# Reading a nanobody interface, variant by variant

The target is a gammaproteobacterial protein containing an NADH:ubiquinone oxidoreductase intermediate-associated protein 30 domain, and the sequence here may be just one domain of it. The binding site spans several strands, a short helical stretch and the surrounding loops.

Target sequence: MAILTFSSASFGGGLSPLIDDFSDATNNNLGIPRQFLNDTLAGGSTTTAQEVVQGIITAKGEIIPPRGQPGWASMILPLDSQSLPKDASAFEGVRLLIKINSGSMSISANSTEITNFDYHAAPIAVAADGKFHEVKIPFAAMKRAWSEQSPLNTKTINSLSIVAFGLQKSAFDFALDEVSFY

The binder is a 124-residue nanobody, with three variable loops (CDR1, CDR2 and CDR3) on a supporting framework.

Starting sequence: QVQLVESGGGLVQAGGSLRLSCAASGFTDNNYFMAWFRRAPGKEREFVAAINWLLGRTYYTDSVKGRFTISRDHAKNTVSLQMNSLRPEDTAVYYCARLTIYTTGDVNEKYDYWGQGTRVTVSA

Predicted starting complex, target first:
Amino acid sequence: MAILTFSSASFGGGLSPLIDDFSDATNNNLGIPRQFLNDTLAGGSTTTAQEVVQGIITAKGEIIPPRGQPGWASMILPLDSQSLPKDASAFEGVRLLIKINSGSMSISANSTEITNFDYHAAPIAVAADGKFHEVKIPFAAMKRAWSEQSPLNTKTINSLSIVAFGLQKSAFDFALDEVSFY
Amino acid sequence: QVQLVESGGGLVQAGGSLRLSCAASGFTDNNYFMAWFRRAPGKEREFVAAINWLLGRTYYTDSVKGRFTISRDHAKNTVSLQMNSLRPEDTAVYYCARLTIYTTGDVNEKYDYWGQGTRVTVSA
């Protein structure tokens, strides 16, 4: 009866493929505010500006790495307003409509099982040709960088991140038209 | 009004462990980071660790990775720092702090609230 829970409902809750089409200046399509951070959180000097115009978010700035460490700037898309794990196991990965004018970017799918800094991530590789590209990044291609490898548990994802990073002072400039599962 | 009160500091031998706690009150939302900073004698305050209150995502300075663990307890409104394998250079006053997360606009990091600190001394 109720026990049976449709426990999967408490995890998956009918997770829709569309995460963010940037039609709202603040919230993704799940009604949850985007979070923007960079290494200034920890005393770094990276700059970030972002703006939503007509269904496109632009994010740009300068990566200014602290001594001996990567610099970084991120946009986080939460998948649940109470941080409950969401079941994305019906999907193969993350689809982006993205333009990269400069900088190095990665996408991560953040499992509630990972509690340190080293989430499963993959690089976003697109031509810097001034055009939007569709990029599909399978969950299976996302790896932890510094920790012991473990498979990503796609039943427990609470957010996605798009991260610009660098080991040297460098510009980043990217735009997103859509983020979805596929 | 948000108030942050640290506890758990003390004297410990090198290689030992200590757990700091920060009791928070006056929170009206969950869109923030909780962080630990420390100030060693004669040095400027430096970042140690942070946790996204909503999402549980953690961040650490390099010198404590693998030794320190930050965690949060929503029911008790506390953030904790488990410090293992302590070294004399971890000696400092440790401060709990809160950062409001930006949802639009330029990122202008500034920690809004600070505790009064708890002293940790690690003897050789």

Numbering runs sequentially along each chain and follows no antibody scheme. Every structure and binding effect here is a model's prediction, presumably a sensible guess but never measured. Each variant is built from the running best and compared with it, beginning with the starting design.

## 1. Positions 31 and 111

Problem: What happens with isoleucine in place of Asn31 in CDR1 and phenylalanine in place of Tyr111 in CDR3?

Solution: Computed binding goes down sharply. Asn31 hydrogen-bonds to target Gln35, while Tyr111 rests against target Leu41 and bonds to its backbone. Neither new side chain can form hydrogen bonds, but the variant has no reliable modelled pose, and neither replacement can be blamed alone.

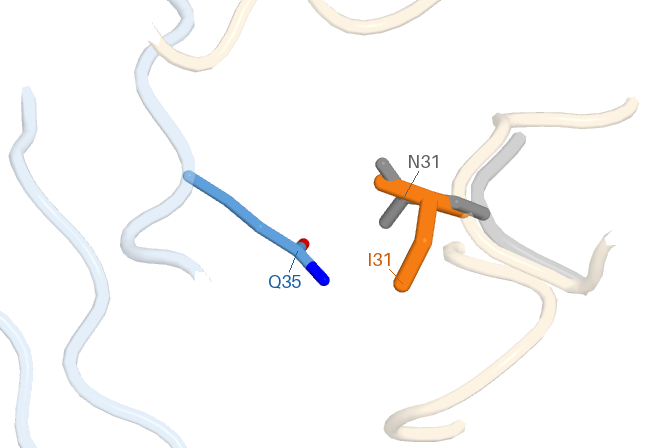
Isoleucine in place of Asn31 beside target Gln35, with the old side chain gray, the new one orange and the target blue. Throughout, dashed lines are the polar contacts of just the one model drawn; the description keeps to bonds found in a majority of the models.

## 2. Position 59

Problem: How does phenylalanine in place of Tyr59 in CDR2 fare?

Solution: Predicted binding is essentially unchanged, and tyrosine stays. Either ring lies against target Leu41 and Trp72, so the hydroxyl seems to add little in this particular design.

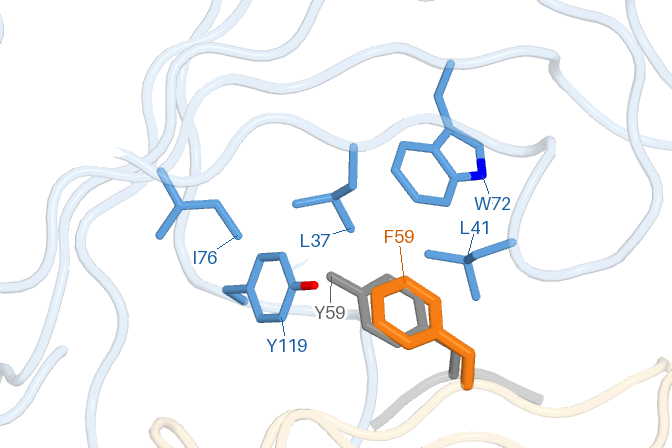
Phenylalanine in place of Tyr59, with target Leu37, Leu41 and Trp72.

## 3. Positions 54 and 56

Problem: What about phenylalanine in place of Leu54 and alanine in place of Gly56, both in CDR2?

Solution: The pair is predicted to bind about as well and is not kept. Phenylalanine retains leucine's contacts with target Gln82 and Ser83 and also reaches Pro78 and Ser81. Alanine gives up glycine's faint touch on target Thr115. Elsewhere, binder Asn31 loses its bond to target Gln35 and binder Ile101 leaves target Leu37, so gains and losses may cancel.

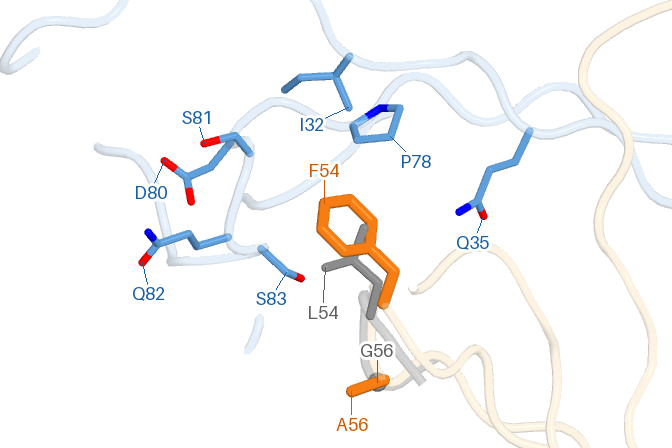
Phenylalanine in place of Leu54 and alanine in place of Gly56, with target Pro78, Ser81, Gln82 and Ser83.

## 4. Position 55

Problem: What does valine in place of Leu55 do in CDR2?

Solution: Predicted binding is improved, making this the running best. Valine loses leucine's contact with target Ile76 but keeps Pro78, Ser159 and the backbone hydrogen bond to Asn158. Nearby, binder Gly56, Arg57 and Thr58 gain hydrogen bonds to target Tyr119, Ser108 and Asn116, respectively. The shorter side chain may let the whole loop settle closer.

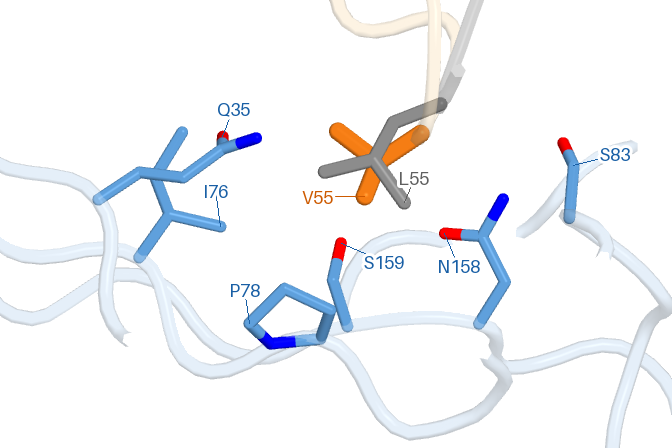
Valine in place of Leu55, with target Ile76, Pro78, Asn158 and Ser159.

## 5. Position 55

Problem: How does the same spot respond to lysine in place of Val55?

Solution: The variant is predicted to bind far worse. Valine nestles against target Pro78 and Ser159, whereas lysine yields no trustworthy complex. A long, charged side chain probably fits poorly in this partly nonpolar space.

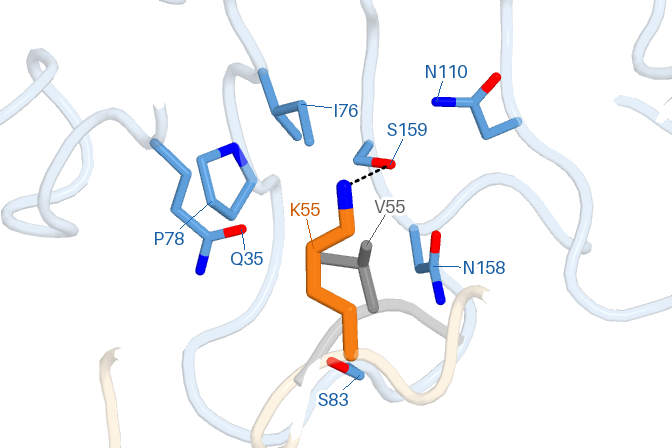
Lysine in place of Val55, with target Ile76, Pro78 and Ser159.

## 6. Position 59

Problem: With Val55 now in the binder, what comes of phenylalanine in place of Tyr59?

Solution: Computed binding drops steeply. The ring keeps target Trp72 but loses Leu41, while binder Glu109 gains a bond to the backbone of target Asn38. This replacement is neutral in variant 2, so its effect appears to depend on how the rest of CDR2 sits. The contacts hardly explain the size of the drop.

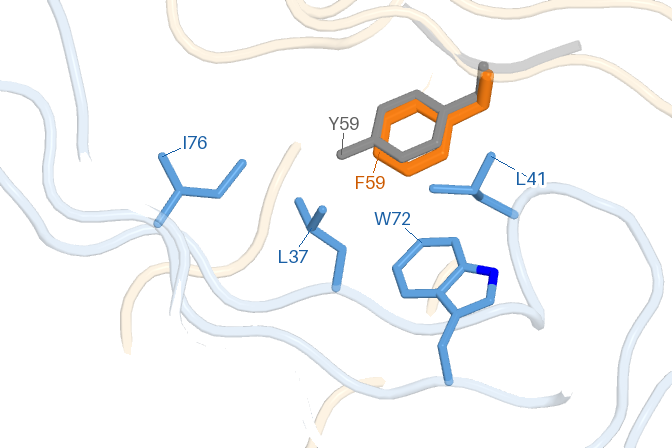
Phenylalanine in place of Tyr59, with target Leu41, Trp72 and Ile76.

## 7. Positions 103 and 106

Problem: What follows from phenylalanine in place of Thr103 and histidine in place of Asp106, both in CDR3?

Solution: Predicted binding is greatly reduced. Threonine's packing against target Pro33 gives way to a glancing touch on Phe36, and histidine loses aspartate's light contact with target Thr48 and Ala49. Binder Asn31, Leu54 and Tyr111 lose contacts too, suggesting that the bulkier pair disturbs the fit of all three loops.

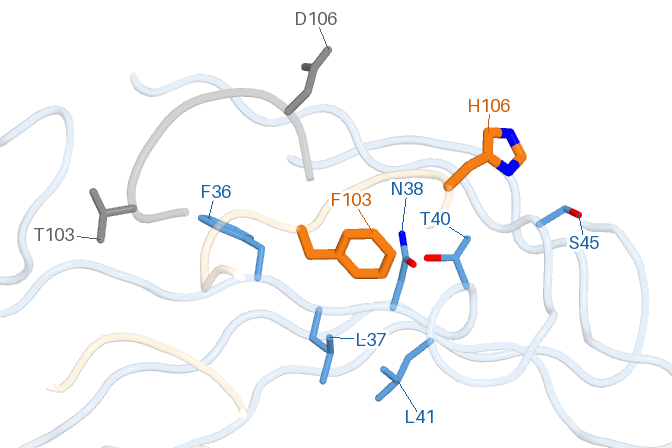
Phenylalanine in place of Thr103 and histidine in place of Asp106, with the old binder laid onto the new pose near target Phe36, Leu37 and Asn38.

## 8. Positions 102 and 109

Problem: How does CDR3 take serine in place of Tyr102 and leucine in place of Glu109?

Solution: Computed binding goes up, and both replacements join the running best. Position 102 bonds backbone to backbone with target Phe36, whichever side chain it carries. Glutamate only grazes target Thr40, while leucine lies against Leu37 and Leu41. Covering that hydrophobic patch is a plausible benefit, though the two replacements are not tested separately.

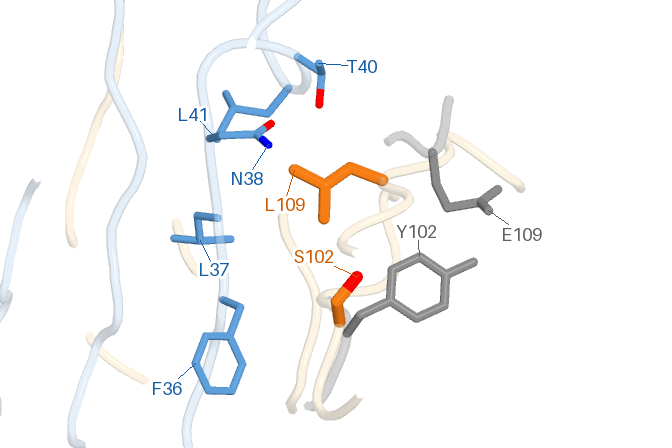
Serine in place of Tyr102 and leucine in place of Glu109, with target Phe36, Leu37, Thr40 and Leu41.

## 9. Position 54

Problem: What is the effect of glutamate in place of Leu54 in CDR2?

Solution: Predicted binding falls a long way. Leucine sits against target Pro78, Ser81 and Ser83, but with glutamate the nanobody cannot be placed with confidence. Partly burying a charge near target Asp80 may be the cost.

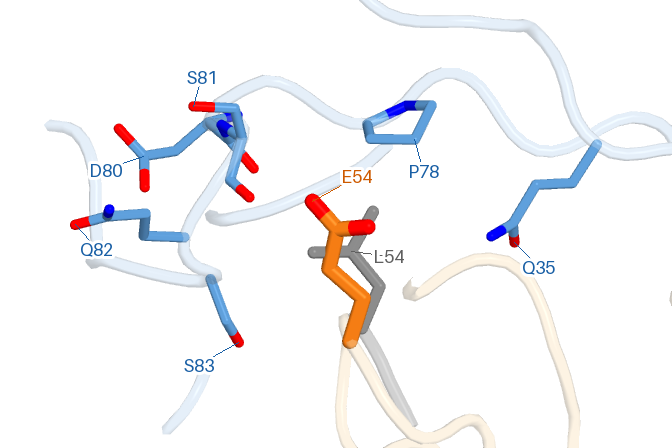
Glutamate in place of Leu54, with the variant laid onto the earlier design's pose near target Pro78, Asp80 and Ser83.

## 10. Position 55

Problem: Does isoleucine in place of Val55 change anything in CDR2?

Solution: Computed binding holds about level, so valine stays. Isoleucine keeps target Ile76, Ser159 and the backbone bond to Asn158, and trades packing against Pro78 for Asn158. Like valine, and unlike leucine, it branches next to the backbone, a shape that may suit this spot.

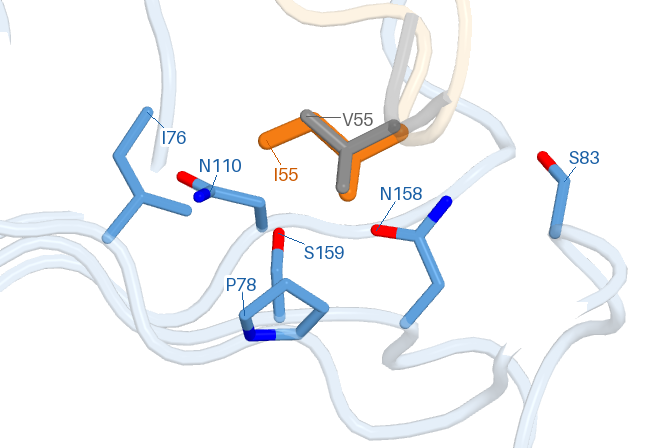
Isoleucine in place of Val55, with target Ile76, Pro78, Asn158 and Ser159.

## 11. Positions 54 and 107

Problem: What about glutamine in place of Leu54 in CDR2, with tyrosine in place of Val107 in CDR3?

Solution: This pair is predicted to bind much worse. Glutamine exchanges leucine's packing for hydrogen bonds to target Gln35 and the Ser81 backbone. Tyrosine keeps target Phe36 and Thr48 and adds Leu37, but loses valine's backbone bond to Thr48. Either loss could outweigh the new contacts.

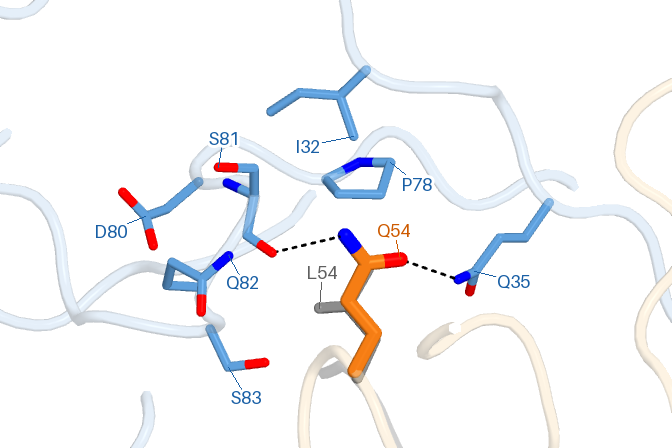
Glutamine in place of Leu54, with target Gln35, Pro78, Ser81 and Ser83.

## 12. Positions 54 and 104

Problem: How do serine in place of Leu54 in CDR2 and glycine in place of Thr104 in CDR3 fare?

Solution: Computed binding goes far down. Serine bonds to target Gln35 but gives up the packing against Pro78, Ser81 and Ser83. Position 104 only brushes the target before and after, although glycine could loosen the loop. Lost packing, added flexibility or both may be responsible.

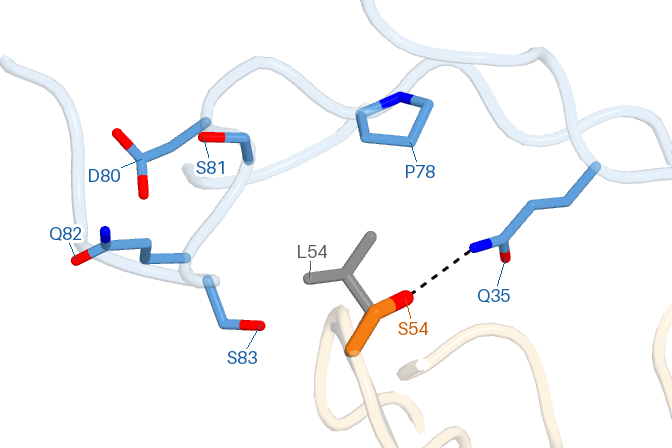
Serine in place of Leu54, with target Gln35, Pro78 and Ser83.

## 13. Positions 55 and 109

Problem: What happens with isoleucine in place of Val55 in CDR2 and asparagine in place of Leu109 in CDR3?

Solution: Predicted binding is reduced. Isoleucine preserves valine's contacts, while asparagine leaves target Leu37 and Leu41 to bond with Thr40 and the Asn38 backbone. Since isoleucine alone is neutral, the lost hydrophobic contact at 109 is the likelier cause, though the replacements may interact.

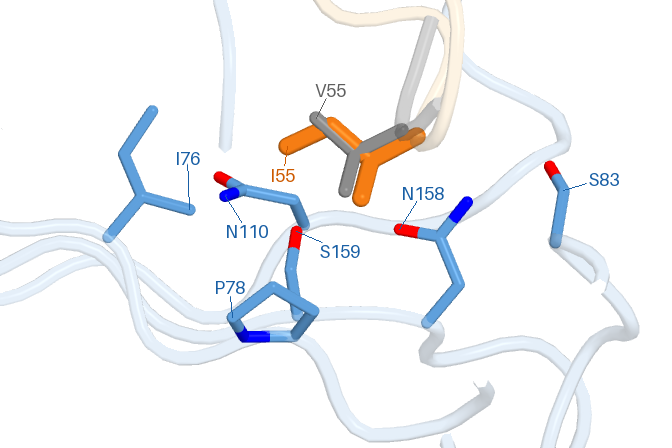
Isoleucine in place of Val55, with target Ile76, Pro78 and Asn158.

## 14. Position 52

Problem: What does histidine in place of Asn52 do in CDR2?

Solution: The variant is predicted to bind far worse. Asparagine hydrogen-bonds to target Gln35, whereas histidine finds no stable partner. Binder Leu54 and Val55 both slip off target Pro78, even as binder Arg57 and Thr58 gain bonds. The larger ring seems to displace the loop.

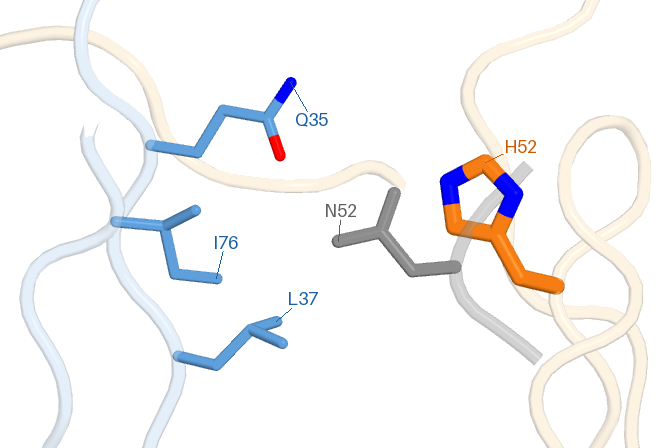
Histidine in place of Asn52, with target Gln35, Leu37 and Ile76.

## 15. Position 33

Problem: How does CDR1 respond to valine in place of Phe33?

Solution: Computed binding goes up, giving a new running best. Phenylalanine touches target Leu37 and Leu41, and valine only Leu37. Binder Leu109 also loses target Leu41, but binder Thr103 and Asp106 now rest against target Pro33 and Ala49, respectively. Removing the ring may give CDR3 room to sit better.

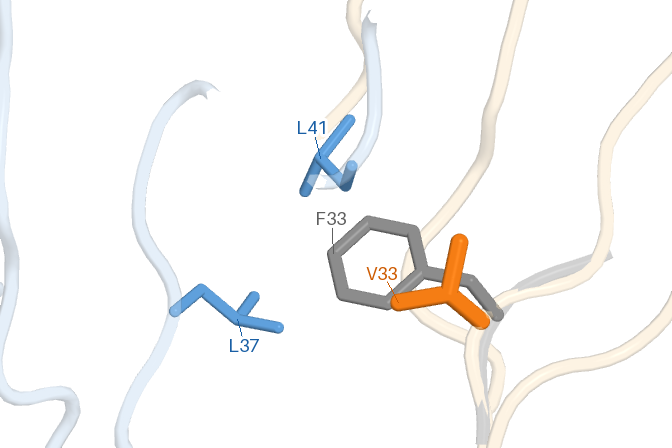
Valine in place of Phe33, with target Leu37 and Leu41.

## 16. Position 31

Problem: What comes of threonine in place of Asn31 in CDR1?

Solution: Predicted binding is about the same, and asparagine stays. The hydrogen bond to target Gln35 fades to a slight touch, suggesting that this bond contributes little here.

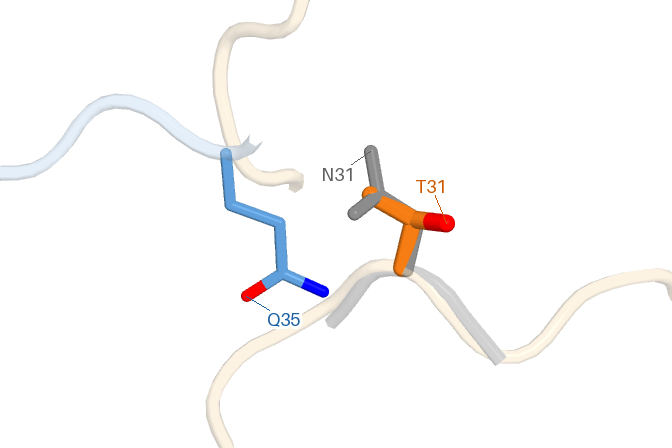
Threonine in place of Asn31, with target Gln35.

## 17. Position 31

Problem: And what about leucine in place of Asn31?

Solution: Computed binding scarcely moves, so the running best stands. Leucine lies against target Pro33 and Gln35 without asparagine's hydrogen bond. This tolerance hints that the Tyr111 replacement matters in variant 1, but both the background and the side chain at 31 differ there.

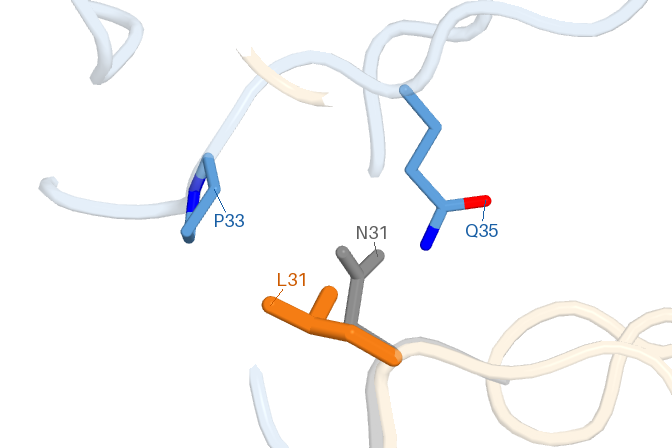
Leucine in place of Asn31, with target Pro33 and Gln35.

## 18. Position 109

Problem: With Val33 in the binder, what does asparagine in place of Leu109 do on its own?

Solution: Predicted binding is effectively unchanged, and leucine is retained. Leucine now packs against target Leu37 alone. Asparagine keeps that contact and adds hydrogen bonds to target Asn38 and Thr40. It sacrifices less packing than in variant 13, which may explain the milder outcome.

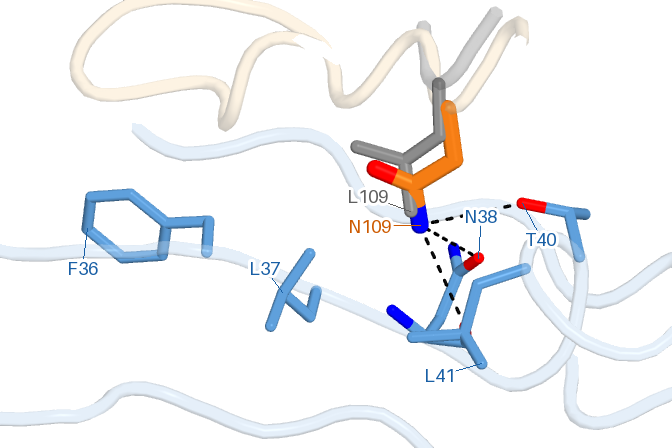
Asparagine in place of Leu109, with target Leu37, Asn38 and Thr40.

## The overall best

Variant 15 ranks highest and is predicted to bind far better than the starting design. It carries valine in place of Phe33, valine in place of Leu55, serine in place of Tyr102 and leucine in place of Glu109.

Final sequence: QVQLVESGGGLVQAGGSLRLSCAASGFTDNNYVMAWFRRAPGKEREFVAAINWLVGRTYYTDSVKGRFTISRDHAKNTVSLQMNSLRPEDTAVYYCARLTISTTGDVNLKYDYWGQGTRVTVSA

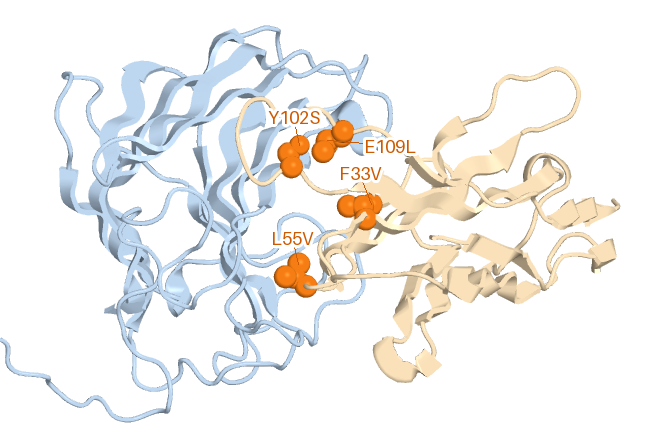
The whole final complex, with the target pale blue, the binder pale orange and the side chains that differ from the start as orange spheres.

## What this target wants

In the binder's CDR2, the predictions favor a hydrophobic residue at 54, against target Pro78 and the Ser81 to Ser83 loop, and valine or isoleucine at 55, beside target Ile76 and Ser159. They also favor keeping the small, polar Asn52 for target Gln35, and Tyr59 for target Leu41 and Trp72. Binder Arg57 and Thr58 extend this surface with hydrogen bonds.

In CDR3, the modelled interface uses backbone bonds from Ser102 to target Phe36 and from Val107 to target Thr48. Binder Val33, Phe47, Leu99, Ile101, Leu109 and Tyr111 surround the target's hydrophobic Leu37 and Leu41. The predictions prefer valine to phenylalanine at binder position 33, and with valine there, positions 31 and 109 accept either polar or hydrophobic side chains.

The predictions argue against glutamate at binder position 54, lysine at 55 and histidine at 52. They also disfavor the pairs that put a polar residue at 54, add bulky rings to CDR3 or remove the Tyr111 hydroxyl, although individual blame there is uncertain. Overall, they favor well-fitted hydrophobic contact over extra hydrogen bonds gained at its expense.